The binder, a nanobody, covered a surface near the C-terminus of glyceraldehyde 3-phosphate phosphatase from Methanothermobacter thermautotrophicus. There a strand and the last helix presented hydrophobic side chains and exposed backbone, bordered by charged residues. All structures were predicted, and every effect on binding was judged from a computed interface rather than measured.

Target sequence: MLKAVFFDIDDTLYDTSGFAKLARKAALNVMIDAGLPLTQEEAYKLLREIISEKGSNYDRHFNVLTKTVFGEEKPLLIALGMITYHNVKFALLRPFPNTTSTLIDLKSKGYRLGVISNGITIKQWEKLIRLGIHHFFDEVVTSDEVGFEKPNIRIFEEALRRMGCKPERSVMVGNKFNEDILGATNAGMSAILVNSELTEAERDHVEKNGLDVTVIDDISQLKEIL

Starting nanobody: EVQLVESGGGLVQPGGSLRLSCAASGFRFSIFRMSWVRQAPGKGLEWVATIISSRNATDYVDSVKGRFTISRDNAKKSLYLQMNSLRAEDTAVYYCARRRILGGFFDYRGQGTLVTVSS

A model of the two together, with the target as the first chain:
Amino acid sequence: MLKAVFFDIDDTLYDTSGFAKLARKAALNVMIDAGLPLTQEEAYKLLREIISEKGSNYDRHFNVLTKTVFGEEKPLLIALGMITYHNVKFALLRPFPNTTSTLIDLKSKGYRLGVISNGITIKQWEKLIRLGIHHFFDEVVTSDEVGFEKPNIRIFEEALRRMGCKPERSVMVGNKFNEDILGATNAGMSAILVNSELTEAERDHVEKNGLDVTVIDDISQLKEIL
Amino acid sequence: EVQLVESGGGLVQPGGSLRLSCAASGFRFSIFRMSWVRQAPGKGLEWVATIISSRNATDYVDSVKGRFTISRDNAKKSLYLQMNSLRAEDTAVYYCARRRILGGFFDYRGQGTLVTVSS
């Protein structure tokens, strides 16, 4: 019987949030040095407000920032910010401790490994390659490719189909309750929440509905429970 | 070292009740699914009930459904089986067992506690 483990990428296999913060601060410092008339604290606060409003996947945050400050977009500052952000983010990119050893362990146990990610297909592959872990995955399924984002059941069903695994023989590992955990359990899979905690309301929902959800602190704990 | 210690077994008349307990130590109890399995005299192991790490995700073998209730207390690292309306065919050694999420068998079990249902 085939068994499958599916992963989200960001904040599940590597520390996206911590690296993004450092990369954003570096980008803002370069923009300030080039003429953005804010302190770092002011610039970071404004950038966080823009991210909160537009979402972290919005690709024009620096455009909005300069438009807010100057009344118009400033192409030089935007370009400096974007290049610096990407350069710093890629320089810091590495898996969580024990990600690689955990993937090795699961493969040695005969699991098929997959990715289910919301995002642009080429960018998700780029992440996996830069992290040095792309070789572990038998299937990489992206919302861009499939046309449906998590938690929509159809991206999970497509991932199961490509893997050739039944939902009851499969588990989704992710850090976001709505996208990863609810999406997977609605598709009939087991779900593991990692690097995050359930809110009181989320815990009550899981218990009331008898959802197959396990919460772990660290990816290495998969070696014990799978 | 992983330890599972069952207690609460004994002799009871048909229709009676017993509550089994299992004390767990040496591992992070709250992240494992746990089961009760039993072995009647001269028989193989039979799965009885499983509880997932959440308290309300439970499943039972048909023969005990409605009569047995599995529960857990993660703070006390304890697993329980409330057995009501006991029948002679429930006579068995009952074992507390630890399971992996997608595994087909138990990786650890205790020494068991004997339940005898007899007039």

Numbering runs sequentially along each chain, without an antibody scheme, and all substitutions were in the binder.

## Variant 1: R33A/S53T

Binder Arg33, in CDR1, formed a salt bridge with target Asp212, while Ser53, in CDR2, hydrogen-bonded to target Thr214 and the Val213 backbone. R33A/S53T made the modelled interaction far weaker. Thr53 kept both bonds, but Ala33 had no stable contact, making the lost link to Asp212 the likely cause.

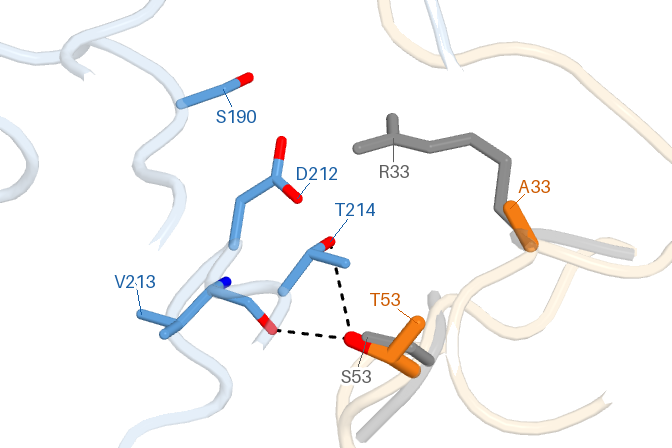
R33A/S53T near target Asp212, Val213 and Thr214, with old side chains gray, new ones orange and target residues blue. Throughout, dashed lines are the polar contacts of just the one model drawn; the discussion ignores those that don't recur across predictions.

## Variant 2: R100E/I101E

R100E/I101E altered CDR3, where Arg100 hydrogen-bonded to the backbone of target Lys223, Glu224 and Leu226, and Ile101 lay against target Ile192, Ile225 and Leu226. The modelled interaction weakened greatly, and the binder could not be placed reliably. Carboxylates probably suited neither the carbonyls at the helix end nor the adjoining hydrophobic patch.

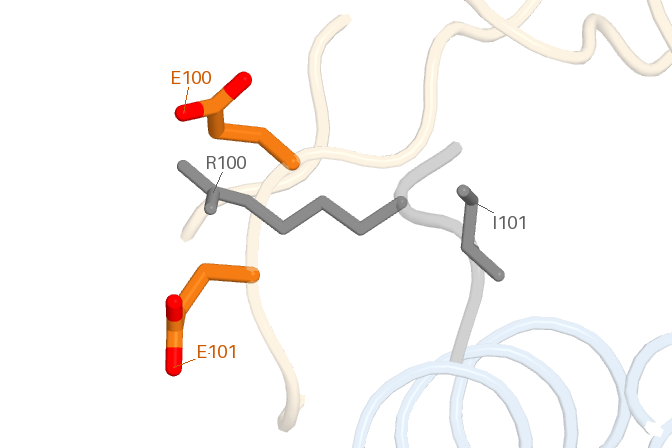
R100E/I101E, with the old binder overlaid on the new pose and no target residue near enough to draw.

## Variant 3: S53T/G103Q/G104D

S53T/G103Q/G104D replaced the serine bonded to the target strand and two CDR3 glycines without lasting contacts. The modelled interaction grew stronger, and this became the best design so far. Thr53 added packing against target Thr214, Gln103 hydrogen-bonded to target Tyr111, and Asp104 paired with target Arg169. The broader interface plausibly helped, though no substitution could be credited alone.

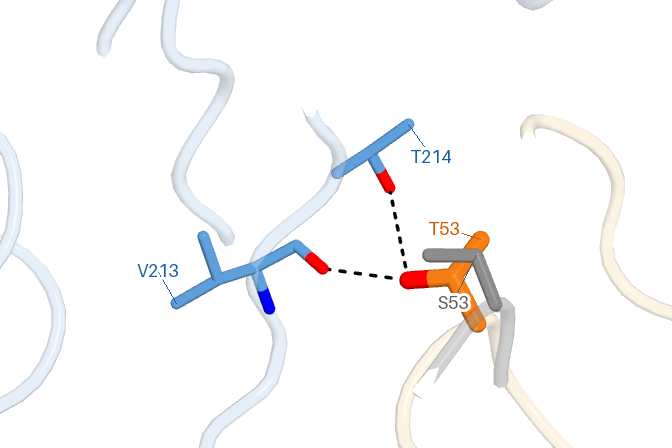
S53T beside target Val213 and Thr214.

## Variant 4: I52W/S54K/N56R

In CDR2, Ile52 rested on target Asp212, Ser54 grazed the region around target Leu211, and Asn56 bonded to the backbone of target Glu207. With I52W/S54K/N56R, the modelled interaction became much weaker. All three new residues made hydrogen bonds, but binder Thr53 lost its bond to Thr214, and binder Arg55 its backbone bond to Glu207. The added bulk may have displaced the loop.

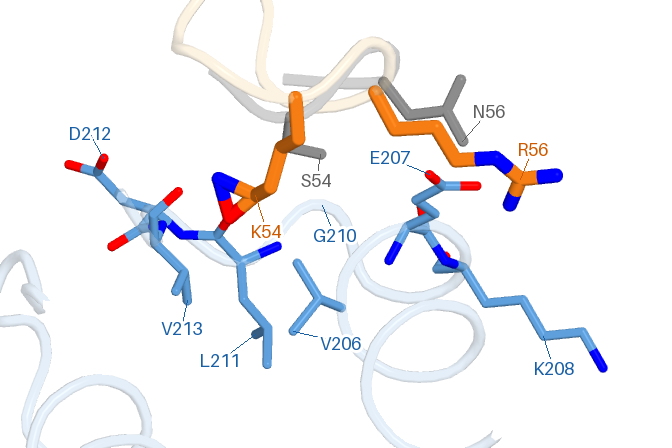
S54K/N56R among target Val206, Glu207, Lys208, Leu211 and Asp212.

## Variant 5: D104W

D104W removed the binder's salt bridge to target Arg169. The strength of the modelled interaction stayed about the same, and Asp104 was retained. Trp104 lay against the same arginine, suggesting that packing could replace the charge pair or that neither contributed much.

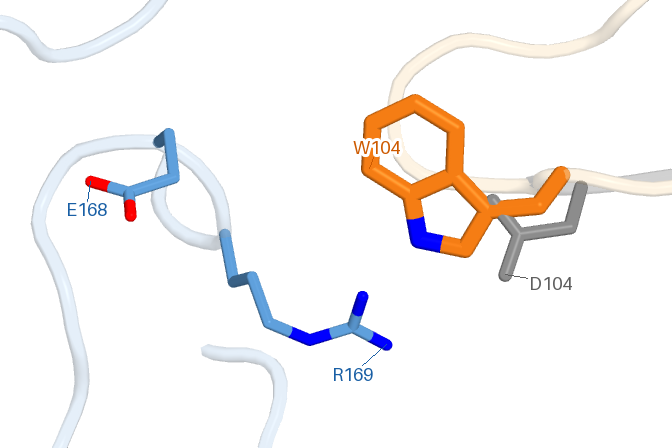
D104W beside target Glu168 and Arg169.

## Variant 6: R33K/T53Y

Binder Arg33 reached target Ser190 and Asp212, and Thr53 bonded to target Val213 and Thr214. R33K/T53Y weakened the modelled interaction. Lys33 preserved the salt bridge but not the Ser190 bond, while Tyr53 traded hydrogen bonds for packing against target Leu198 and Val215. Either change might have been responsible.

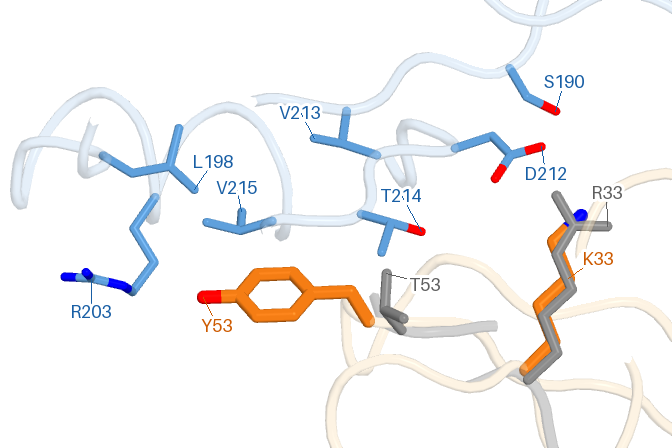
R33K/T53Y with target Ser190, Leu198 and Asp212 through Val215.

## Variant 7: R28D/R55H

R28D/R55H replaced two binder arginines: Arg28, paired with target Asp217, and Arg55, whose backbone bonded to target Glu207. The modelled interaction was essentially unchanged, and neither substitution was kept. Asp28 only brushed target Gln221, while His55 maintained the backbone bond. Tolerance of a charge reversal suggested that the Asp217 salt bridge mattered little.

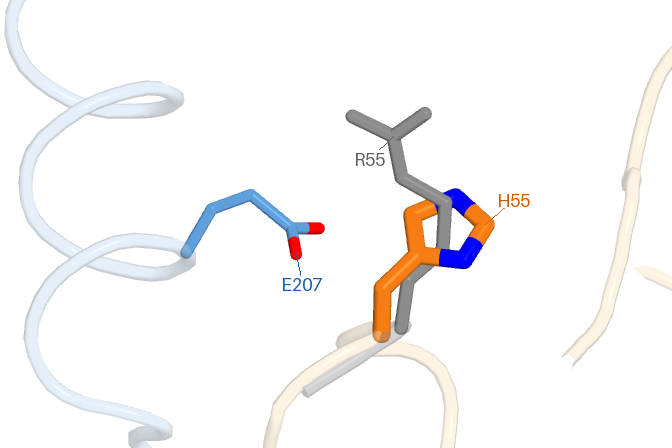
R55H beside target Glu207.

## Variant 8: I31N/F32K/S54W

Binder Ile31 nestled among target Thr214, Ile216, Gln221 and Ile225, Phe32 covered target Glu224 and Ile225, and Ser54 made only glancing contacts. After I31N/F32K/S54W, the modelled interaction was far weaker. Asn31 scarcely engaged, although Lys32 gained a salt bridge to Glu224 and Trp54 packed around target Val206. These gains apparently could not offset lost hydrophobic packing in CDR1 or the loss of binder Thr53's contacts with Thr214.

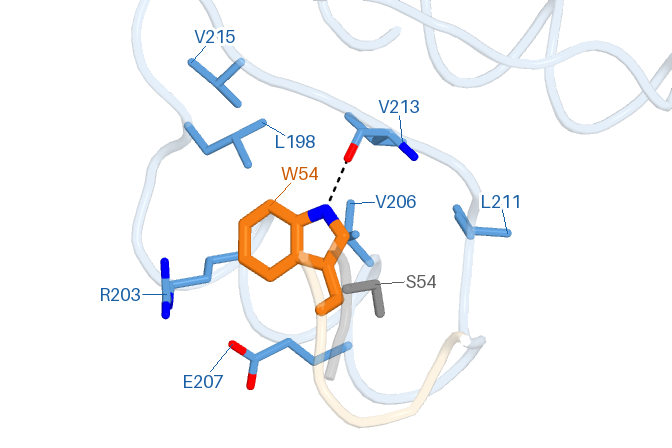
S54W among target Leu198, Arg203, Val206, Glu207 and Val213.

## Variant 9: I31F/L102W

I31F/L102W enlarged binder Ile31, between the target's strand and last helix, and Leu102, surrounded by target Tyr111, Arg169, Ser170, Val171 and Leu226. The modelled interaction weakened sharply. No dependable pose emerged, so crowding by one or both rings was only a plausible explanation.

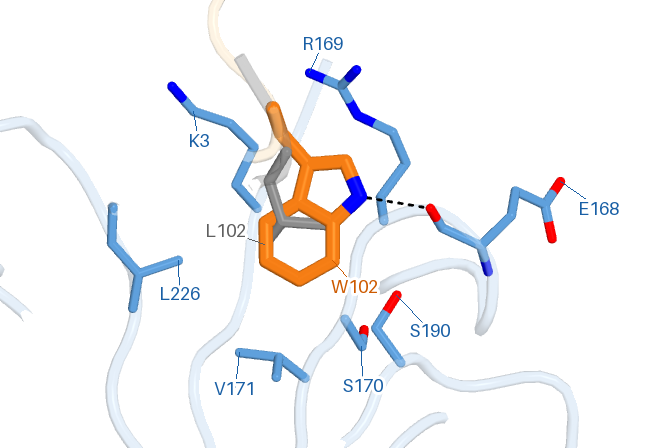
L102W near target Lys3, Arg169, Val171 and Leu226.

## Variant 10: R33Y/F105Y

R33Y/F105Y exchanged the arginine bound to target Ser190 and Asp212, along with a CDR3 phenylalanine lacking stable target contact. A stronger modelled interaction made this the best design so far. Tyr33 hydrogen-bonded to Asp212, so a positive charge seemed unnecessary there, while Tyr105 remained unengaged. The contacts did not explain the gain or assign it to either tyrosine.

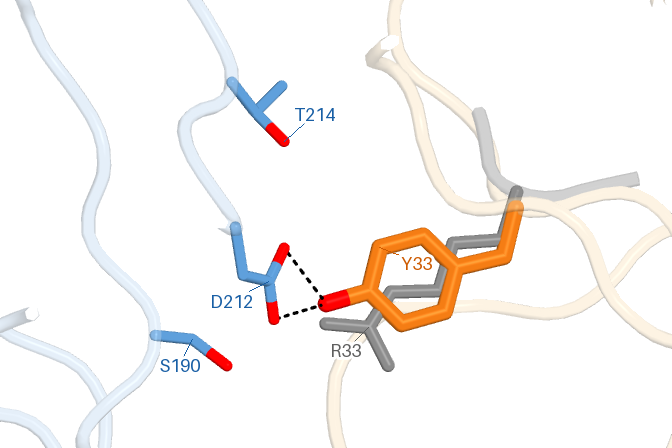
R33Y beside target Ser190, Asp212 and Thr214.

## Variant 11: R28V/Y33N/Q103F

Binder Arg28 engaged target Asp217 and Gln221, Tyr33 bonded to target Asp212, and Gln103 to target Lys3 and Tyr111. R28V/Y33N/Q103F left the modelled interaction much weaker. All three replacements made only marginal contact. Since Arg28 had seemed dispensable, the likelier causes were asparagine's short reach and phenylalanine's lack of hydrogen-bonding groups.

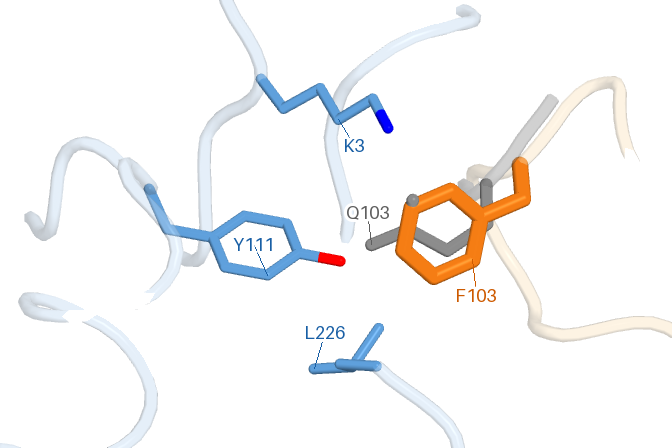
Q103F near target Lys3, Tyr111 and Leu226.

## Variant 12: I31W/F32V/A57Y

I31W/F32V/A57Y changed the CDR1 pair covering target Ile225, plus Ala57, which rested on target Gly210. The modelled interaction became far weaker. Trp31 still packed against the helix, but Val32 lost contact and Tyr57 hardly met Gly210. Binder Thr53 also lost its bond to target Val213, suggesting that the redistributed bulk had shifted the binder.

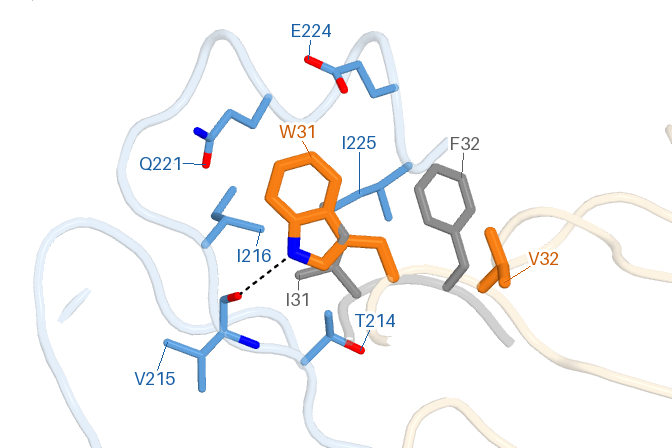
I31W/F32V against target Val215, Ile216, Gln221, Glu224 and Ile225.

## Variant 13: R28I/F32H/D104A

Binder Arg28 and Asp104 formed salt bridges with target Asp217 and Arg169, and Phe32 lay over target Glu224 and Ile225. R28I/F32H/D104A weakened the modelled interaction only slightly. Both bridges disappeared, while His32 still met Ile225. The small cost suggested that these charge pairs were secondary and that another ring could partly replace phenylalanine.

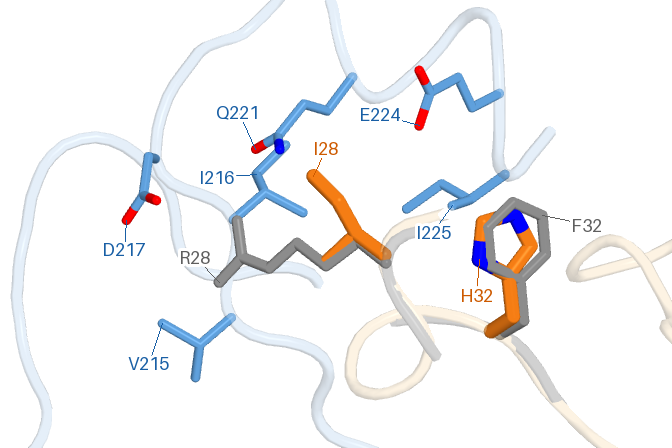
R28I/F32H near target Asp217, Gln221, Glu224 and Ile225.

## Variant 14: R55P

R55P replaced an arginine that now held target Glu207 through both a salt bridge and a backbone hydrogen bond. The modelled interaction held roughly steady, and Arg55 stayed. Pro55 simply rested against Glu207; as with histidine earlier, this implied that the position needed no arginine.

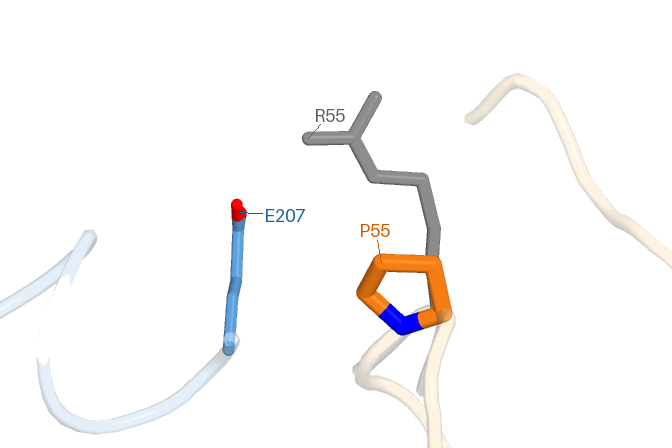
R55P beside target Glu207.

## Variant 15: F32W/I101Y/Q103W

Binder Phe32 covered the target's last helix, Ile101 fitted among target Ile192, Thr214, Ile225 and Leu226, and Gln103 bonded to target Lys3 and Tyr111. F32W/I101Y/Q103W produced a far weaker modelled interaction. Most contacts survived, and Trp32 and Tyr101 even added hydrogen bonds, so the contacts offered little explanation. The larger rings may have strained a close fit.

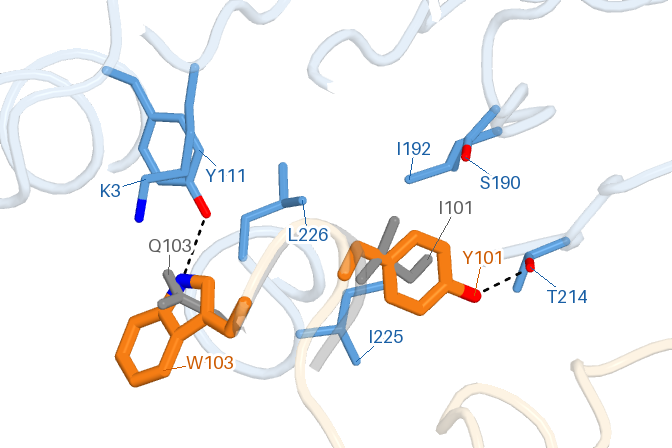
I101Y/Q103W among target Tyr111, Ile192, Thr214, Ile225 and Leu226.

## Variant 16: I52M

I52M changed the CDR2 residue lying against target Asp212. The modelled interaction strengthened, and the substitution was carried forward. Met52 kept that contact, and binder Tyr33 now packed against Asp212 too, although binder Ala57 left target Gly210. The flexible, unbranched methionine perhaps let the tyrosine settle closer.

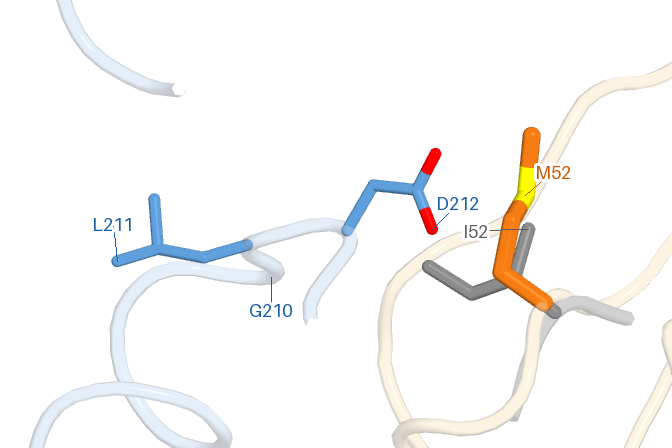
I52M beside target Gly210, Leu211 and Asp212.

## Variant 17: T53Y

T53Y, this time alone, removed the threonine bonded to target Val213 and Thr214. The modelled interaction was about as strong as before, and Thr53 was retained. Tyr53 lay along target Val213, Thr214 and Val215, its packing apparently compensating for the lost bonds. This pointed toward Lys33 as the liability in variant 6, although the surrounding design differed.

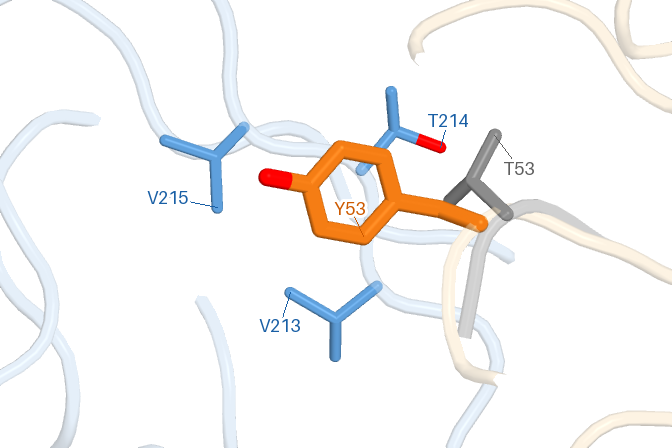
T53Y along target Val213, Thr214 and Val215.

## What the predictions favored

The best design overall was variant 16, carrying R33Y/I52M/S53T/G103Q/G104D/F105Y. Its modelled interaction was far stronger than the starting nanobody's, and its interface was predicted with confidence.

Final sequence: EVQLVESGGGLVQPGGSLRLSCAASGFRFSIFYMSWVRQAPGKGLEWVATIMTSRNATDYVDSVKGRFTISRDNAKKSLYLQMNSLRAEDTAVYYCARRRILQDYFDYRGQGTLVTVSS

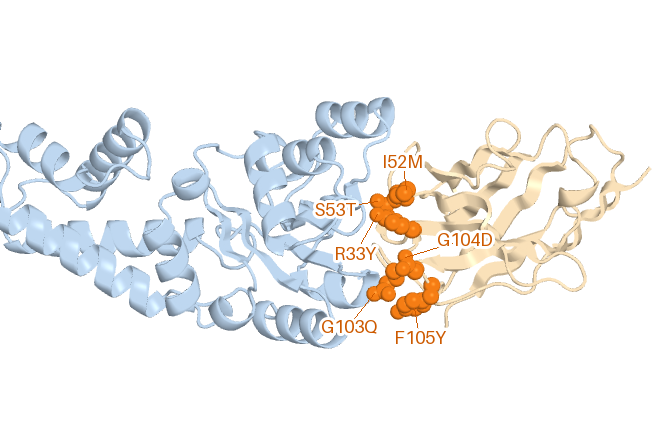
The final complex, with the target pale blue, the binder pale orange and side chains changed from the start as orange spheres.

The predictions favored a hydrophobic core of moderately sized side chains: binder Ile31 and a Phe32 ring over target Ile225, with aliphatic Ile101 and Leu102 around target Leu226. Binder Arg100 supplied hydrogen-bond donors to the target's terminal backbone. Around this core, the preferred binder had Tyr33 and a flexible Met52 against target Asp212, and a polar Gln103 reaching target Tyr111. Binder position 53 could meet the strand through either hydrogen bonds or aromatic packing, while positions 28, 55 and 104 gave up salt bridges at little predicted cost.

The changes to avoid, on these predictions, were acids at binder positions 100 and 101, short side chains at 33, loss of hydrophobic packing at 31 and 32, large aromatics at 31 or 101 to 103, and bulky residues at 52 and 54. Each warning came from combined substitutions, so individual blame remained uncertain. Extra contacts often accompanied a weaker modelled interaction, suggesting that this surface rewarded fit more than bulk.